How do you cover an exposed patch of aromatic side chains and methionine when acids and lysines crowd its edges? That is the problem posed by this site on a Leptospira nucleotidyltransferase, and our candidates are helical minibinders of 85 residues.

Here is the target: MTFAQIQSALSAHKNEIIALGVEELYLFGSVLREENNLNSDVDILVKFRSGKKNFDNFMDLYFQLEEILNTKVDLLTEDSISDEFKNSIMAEVLHL

And here is the starting binder: MSPETRNKLKRILAEMKEFSIPDAKSVGQFERSVAKRKELIAELKEIARKNPQDSIILDRFVKVAEELFAKDTAEKKEEIRRGLN

Computed backbone of the complex, before any changes:
């Protein structure tokens, strides 16, 4: 899948995603570098609204993304990554 | 992820909702919730060990569960220590 295809698919399910407490989604990794193949995971970073980061919303978000994109997703929270990792990646906002 | 693994995870999620640490209304309920959440996290780790094909996301679930367990437990202990009823 391309960035544009992922953006389009997620935008079509905006209300369901926002209902899980999502403030921002970011795409990173091989899809941004156009190096992904048919079996590559889609790398997504999530920022939850205040008070909405919990196990329920994180797990439900994963299942929603897997279903929408019909592929495996690597899902990380924005506040769980190191400064070194943040400096080493390029990420682009998925506009919902 | 297989339907079998999804069902196990959904059961763990439902039990975690039942044993919420922030929502505990007594010291006894807090202690029961801590104990149950430890059991559920151990079970989640076993699922991750048994399903290496999904290890990336299952390890994320374990990490999130452990982080929130530690945070929620510390905050509730402080609430109890301060005498907030």
């Amino acid at each position: 899948m391309t960035f544009a295809q992922i953006q389009s698919a997620l935008s079509a399910h905006k209300n369901e995603i926002i209902a899980l407490g999502v403030e921002e989604l970011y795409l990173f990794g091989s899809v941004l570098r156009e190096e992904n193949n048919l079996n590559s995971d889609v790398d997504i970073l999530v920022k939850f609204r205040s008070g909405k980061k919990n196990f329920d919303n994180f797990m439900d978000l994963y299942f929603q993304l897997e279903e929408i994109l019909n592929t495996k997703v690597d899902l990380l929270t924005e506040d769980s990554i190191s400064d070194e990792f943040k400096n080493s990646i390029m990420a682009e906002v998925l506009h919902l | 992820m297989s339907p079998e693994t999804r069902n196990k995870l959904k059961r763990i999620l439902a039990e975690m909702k039942e044993f919420s640490i922030p929502d505990a209304k007594s010291v006894g309920q807090f202690e029961r919730s801590v104990a149950k959440r430890k059991e559920l996290i151990a079970e989640l780790k076993e699922i991750a060990r048994k399903n290496p094909q999904d290890s990336i996301i299952l390890d994320r679930f374990v990490k999130v569960a452990e982080e929130l367990f530690a945070k929620d437990t510390a905050e509730k202990k402080e609430e109890i220590r301060r005498g907030l009823n």

Every structure and outcome we discuss is computed from a model of the interface rather than measured. Each variant mutates the best design so far and is compared with it.

## Variant 1: F61M

We begin in the binder's third helix, where F61 rests against target F58, M59 and Y62. F61M is predicted to strengthen binding greatly, so we keep it. Methionine retains M59 and Y62 but leaves F58, while binder M1 and L13 gain contact with target Y62 and F63, respectively. A flexible side chain may let the helices settle better.

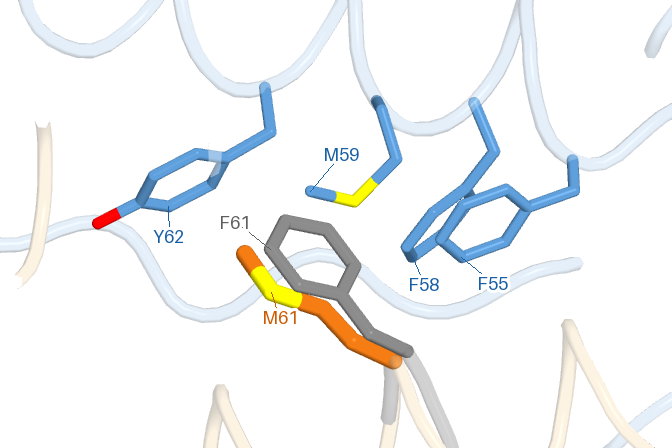
F61M, old side chain in gray and new in orange, with target F55, F58, M59 and Y62 in blue. These views use one predicted model apiece and draw its polar contacts as dashes; some don't hold up in repeat predictions, and the text doesn't count them.

## Variant 2: R6H

In helix 1, binder R6 touches target F63 and forms a salt bridge with E66. With R6H, predicted affinity decreases, and arginine stays. Histidine keeps F63 and hydrogen-bonds to E66. Elsewhere, binder E67 approaches target D79, a possible source of repulsion.

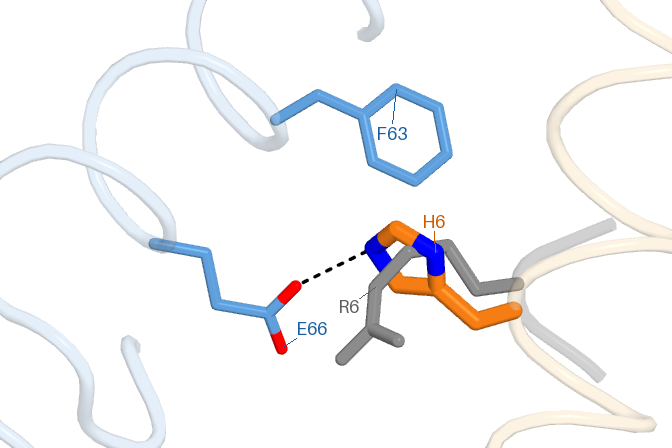
R6H beside target F63 and E66.

## Variant 3: L68S

Binder L68, in helix 3, lies against target K53, N54 and F55. L68S increases predicted affinity and is carried forward. Serine hydrogen-bonds to the backbone of F55, and binder E67 gains a salt bridge with K53. A small hydroxyl group probably suits this polar edge better than leucine does.

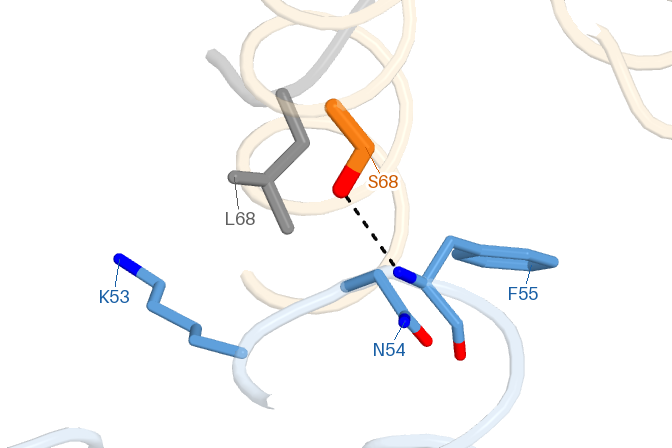
L68S with target K53, N54 and F55.

## Variant 4: M16A

Now we shorten binder M16, which touches target F55 from helix 1. M16A leaves predicted affinity about the same and is set aside. Alanine still reaches F55, and binder I12 joins it, perhaps making up for the lost bulk.

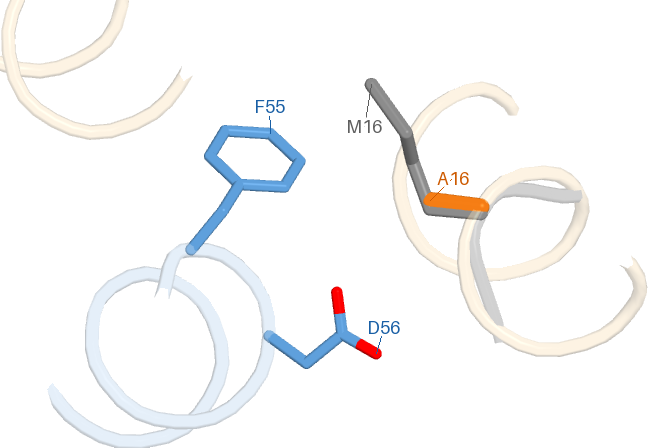
M16A near target F55 and D56.

## Variant 5: F19N and R60E

Binder F19 sits in a loop without lasting target contact, while R60, in helix 3, pairs with target D74 and touches L76. Together, F19N and R60E are predicted to strengthen binding, and we keep both.

Binder N19 remains unengaged. E60 gives up the salt bridge, but lies against target F58 and L76 and hydrogen-bonds to S80 and to both the side chain and backbone of T77. That network plausibly explains the gain, although neither mutation is tested alone.

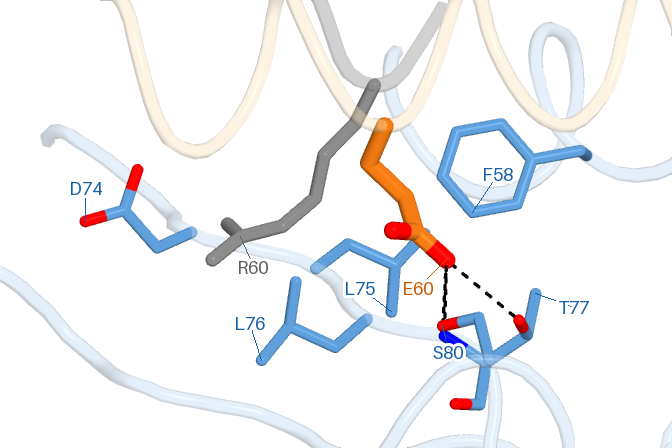
R60E among target F58, D74, L75, L76, T77 and S80.

## Variant 6: K10E and L44R

Binder K10, in helix 1, contacts target F63, and binder L44, in helix 2, contacts target F55. With K10E and L44R, predicted affinity decreases sharply, so we drop the pair. Both contacts persist. Burying arginine's charge beside F55 may be costly, but the charge reversal could also contribute.

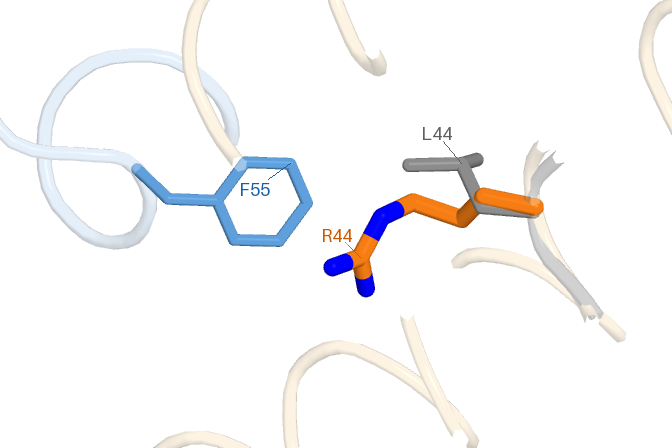
L44R next to target F55.

## Variant 7: R37Q and A70E

From helix 2, binder R37 forms a salt bridge with target D56. Binder A70, in helix 3, has no consistent partner. R37Q with A70E makes little difference to predicted binding, and neither is kept. Neither new residue engages the target, suggesting that the bridge is dispensable.

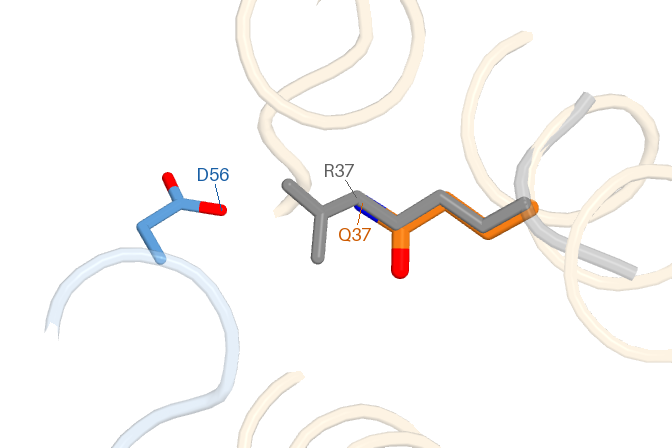
R37Q and target D56.

## Variant 8: K10I

Back in helix 1, we change only binder K10, the neighbor of target F63. Predicted affinity holds steady with K10I, so lysine remains. Isoleucine also touches the ring, which apparently accepts either hydrocarbon chain.

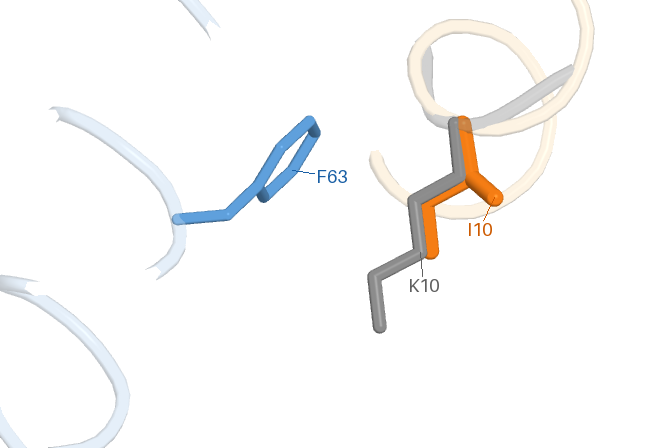
K10I beside target F63.

## Variant 9: R6D

What if we reverse the charge of binder R6, which contacts target F63 and E66? R6D has essentially no effect on predicted affinity and is not adopted. Aspartate loses both interactions and sits near the like charge of E66. Losing the salt bridge therefore seems insufficient to explain the histidine result, and the local contacts leave the difference unresolved.

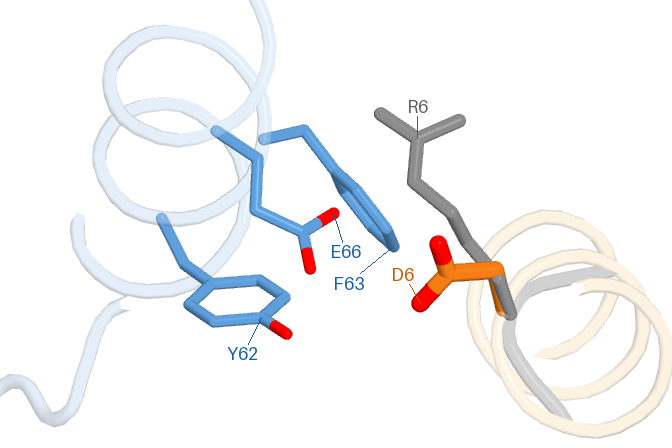
R6D with target Y62, F63 and E66.

## Variant 10: K17R

Binder K17, in helix 1, touches target D56 and pairs with D60. After K17R, predicted binding is much as before, so we retain lysine. Arginine bridges to both acids, but binder R37 loses its bridge to D56, which may cancel any benefit.

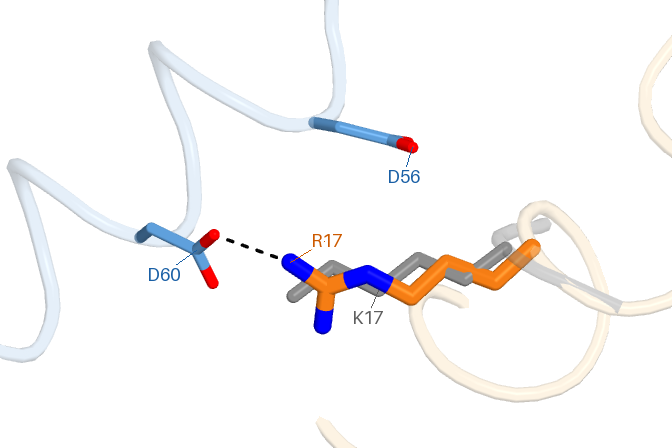
K17R near target D56 and D60.

## Variant 11: R37H

Next, R37H replaces the helix 2 arginine that pairs with target D56. Predicted affinity barely moves, and the design stays as it is. Histidine makes no lasting target contact, again suggesting that this bridge adds little.

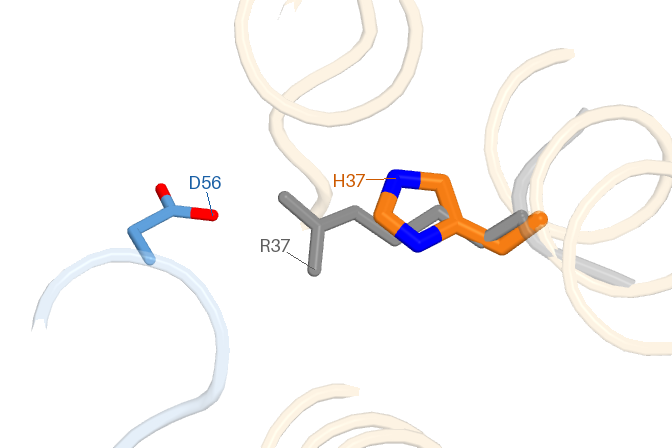
R37H with target D56.

## Variant 12: K10I and E67D

Here K10I, beside target F63, accompanies E67D, which shortens the helix 3 acid paired with target K53. The combination is predicted to bind about equally well, and we leave it behind. Isoleucine maintains its contact, while aspartate only grazes K53, so this bridge also looks optional.

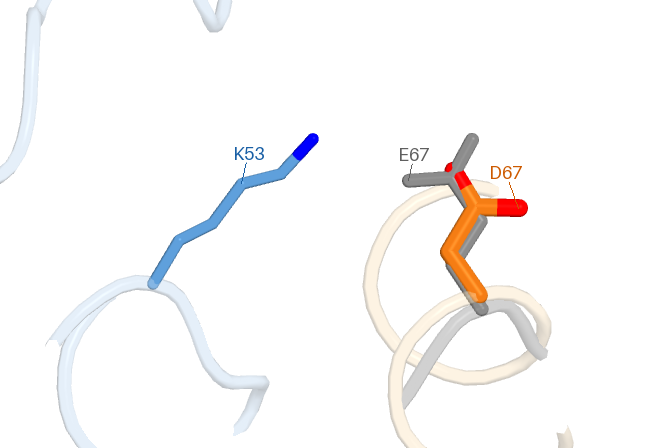
E67D near target K53.

## Variant 13: M61W

We return to binder M61, lying against target M59 and Y62. M61W is predicted to weaken binding greatly, so methionine stays. Tryptophan adds target F58 and F63, but binder Q53 loses its backbone hydrogen bond to target K72, and binder I56 leaves target D74. The large ring may push neighboring parts of the interface apart.

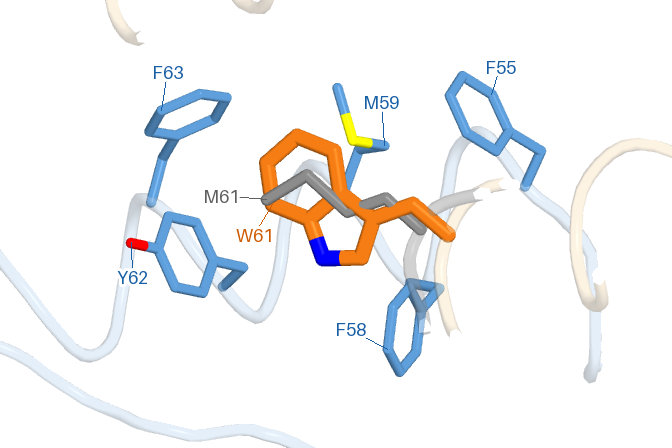
M61W among target F55, F58, M59, Y62 and F63.

## Variant 14: M16I

M16I introduces a branched side chain where helix 1 meets target F55. We see no appreciable change in predicted affinity and keep methionine. Isoleucine preserves the contact, though binder R37 loses its bridge to target D56. As with alanine, the position seems tolerant of different nonpolar shapes.

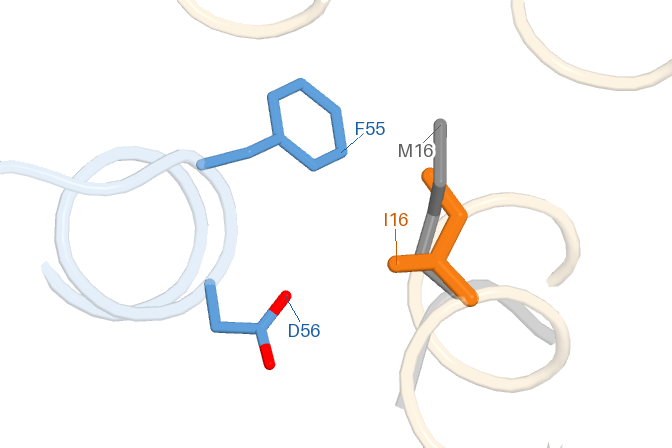
M16I beside target F55 and D56.

## Variant 15: M61L

And leucine in place of binder M61, against target M59 and Y62? M61L decreases predicted affinity and is discarded. Leucine keeps M59 but trades Y62 for F55 and F58, and the hydrogen bond from binder Q53 to target K72 disappears. With phenylalanine and tryptophan also trailing, methionine's slender, unbranched shape is probably what fits.

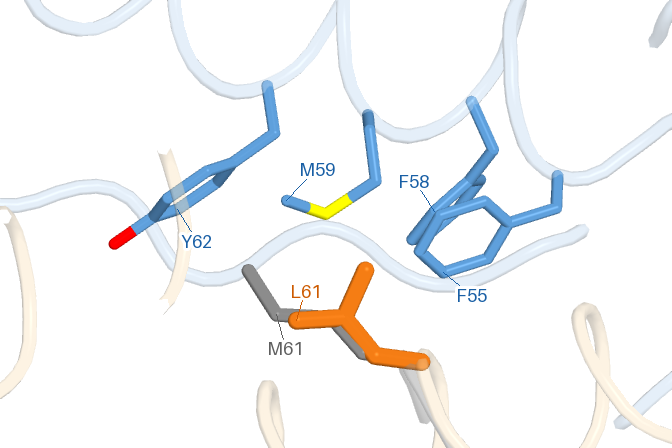
M61L with target F55, F58, M59 and Y62.

## Variant 16: M1W and V64I

At the binder's N-terminus, M1 touches target Y62, while binder V64, in helix 3, meets target F55 and F58. M1W plus V64I is predicted to weaken binding, and neither goes forward.

Tryptophan adds a hydrogen bond to target E66, and isoleucine adds target N54 and T77. Yet binder L13 loses target D56, and binder Q53 loses its bond to target K72. Extra bulk at either position could be shifting the binder.

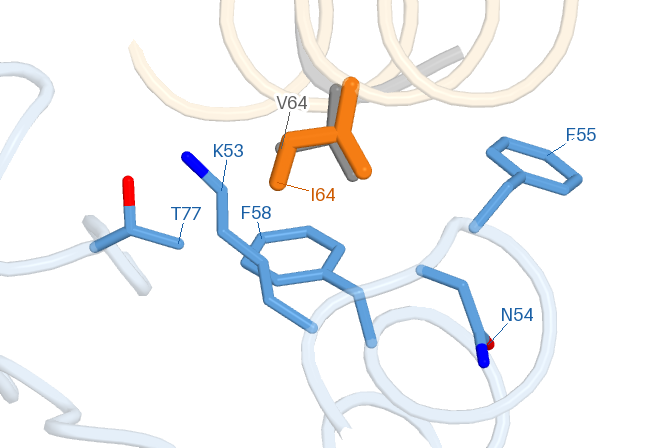
V64I among target K53, N54, F55, F58 and T77.

## Variant 17: L9K and E67L

Binder L9, in helix 1, only brushes target M59 and F63, and binder E67, in helix 3, pairs with target K53. With L9K and E67L, predicted affinity decreases steeply, and we reject the pair. The binder cannot be placed reliably, leaving no new contacts to interpret. Lysine might disrupt nonpolar packing, but we cannot separate the two mutations.

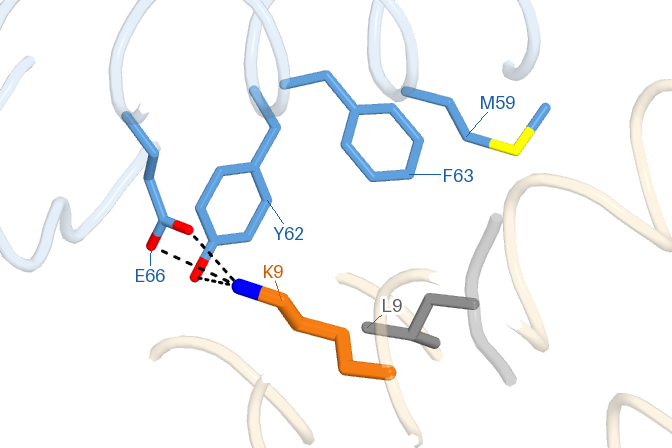
L9K with target M59, Y62, F63 and E66.

## The design and its interface

The best design overall carries F19N, R60E, F61M and L68S. Its interface is modelled with confidence, and it is predicted to bind far more strongly than the starting binder.

Its sequence is: MSPETRNKLKRILAEMKENSIPDAKSVGQFERSVAKRKELIAELKEIARKNPQDSIILDEMVKVAEESFAKDTAEKKEEIRRGLN

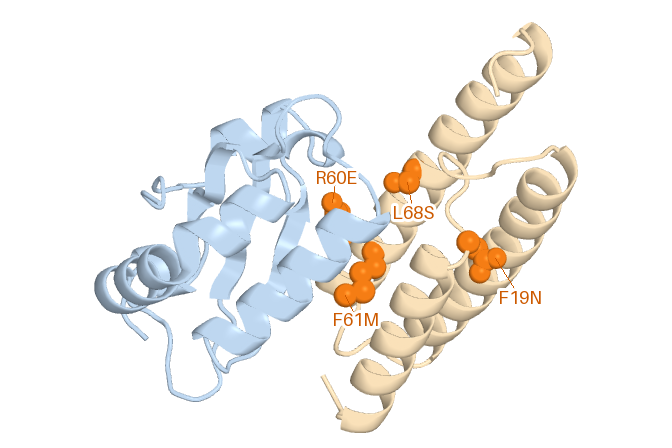
The final complex, with the target in pale blue, the binder in pale orange and side chains that differ from the start as orange spheres.

So what does this target want? The predictions favor a nonpolar face over target F55, F58, M59, Y62 and F63, supplied here by binder L13, M16, L44, I57, M61, V64 and A65. At binder position 61 they prefer methionine to leucine or either aromatic tried, whereas position 16 accepts several nonpolar shapes.

Around that face, they favor hydrogen bonds: binder S68 to the backbone of target F55 and, probably, binder E60 to target T77 and S80. The backbone bond between binder Q53 and target K72 also looks worth preserving, while individual salt bridges from binder positions 6, 37 and 67 appear expendable.

Finally, the predictions caution against added bulk at binder positions 1 and 64 and new charges at 9 and 44, although that evidence comes only from paired mutations. On this surface, they favor side chains that fit without disturbing their neighbors over those that simply touch more of the target.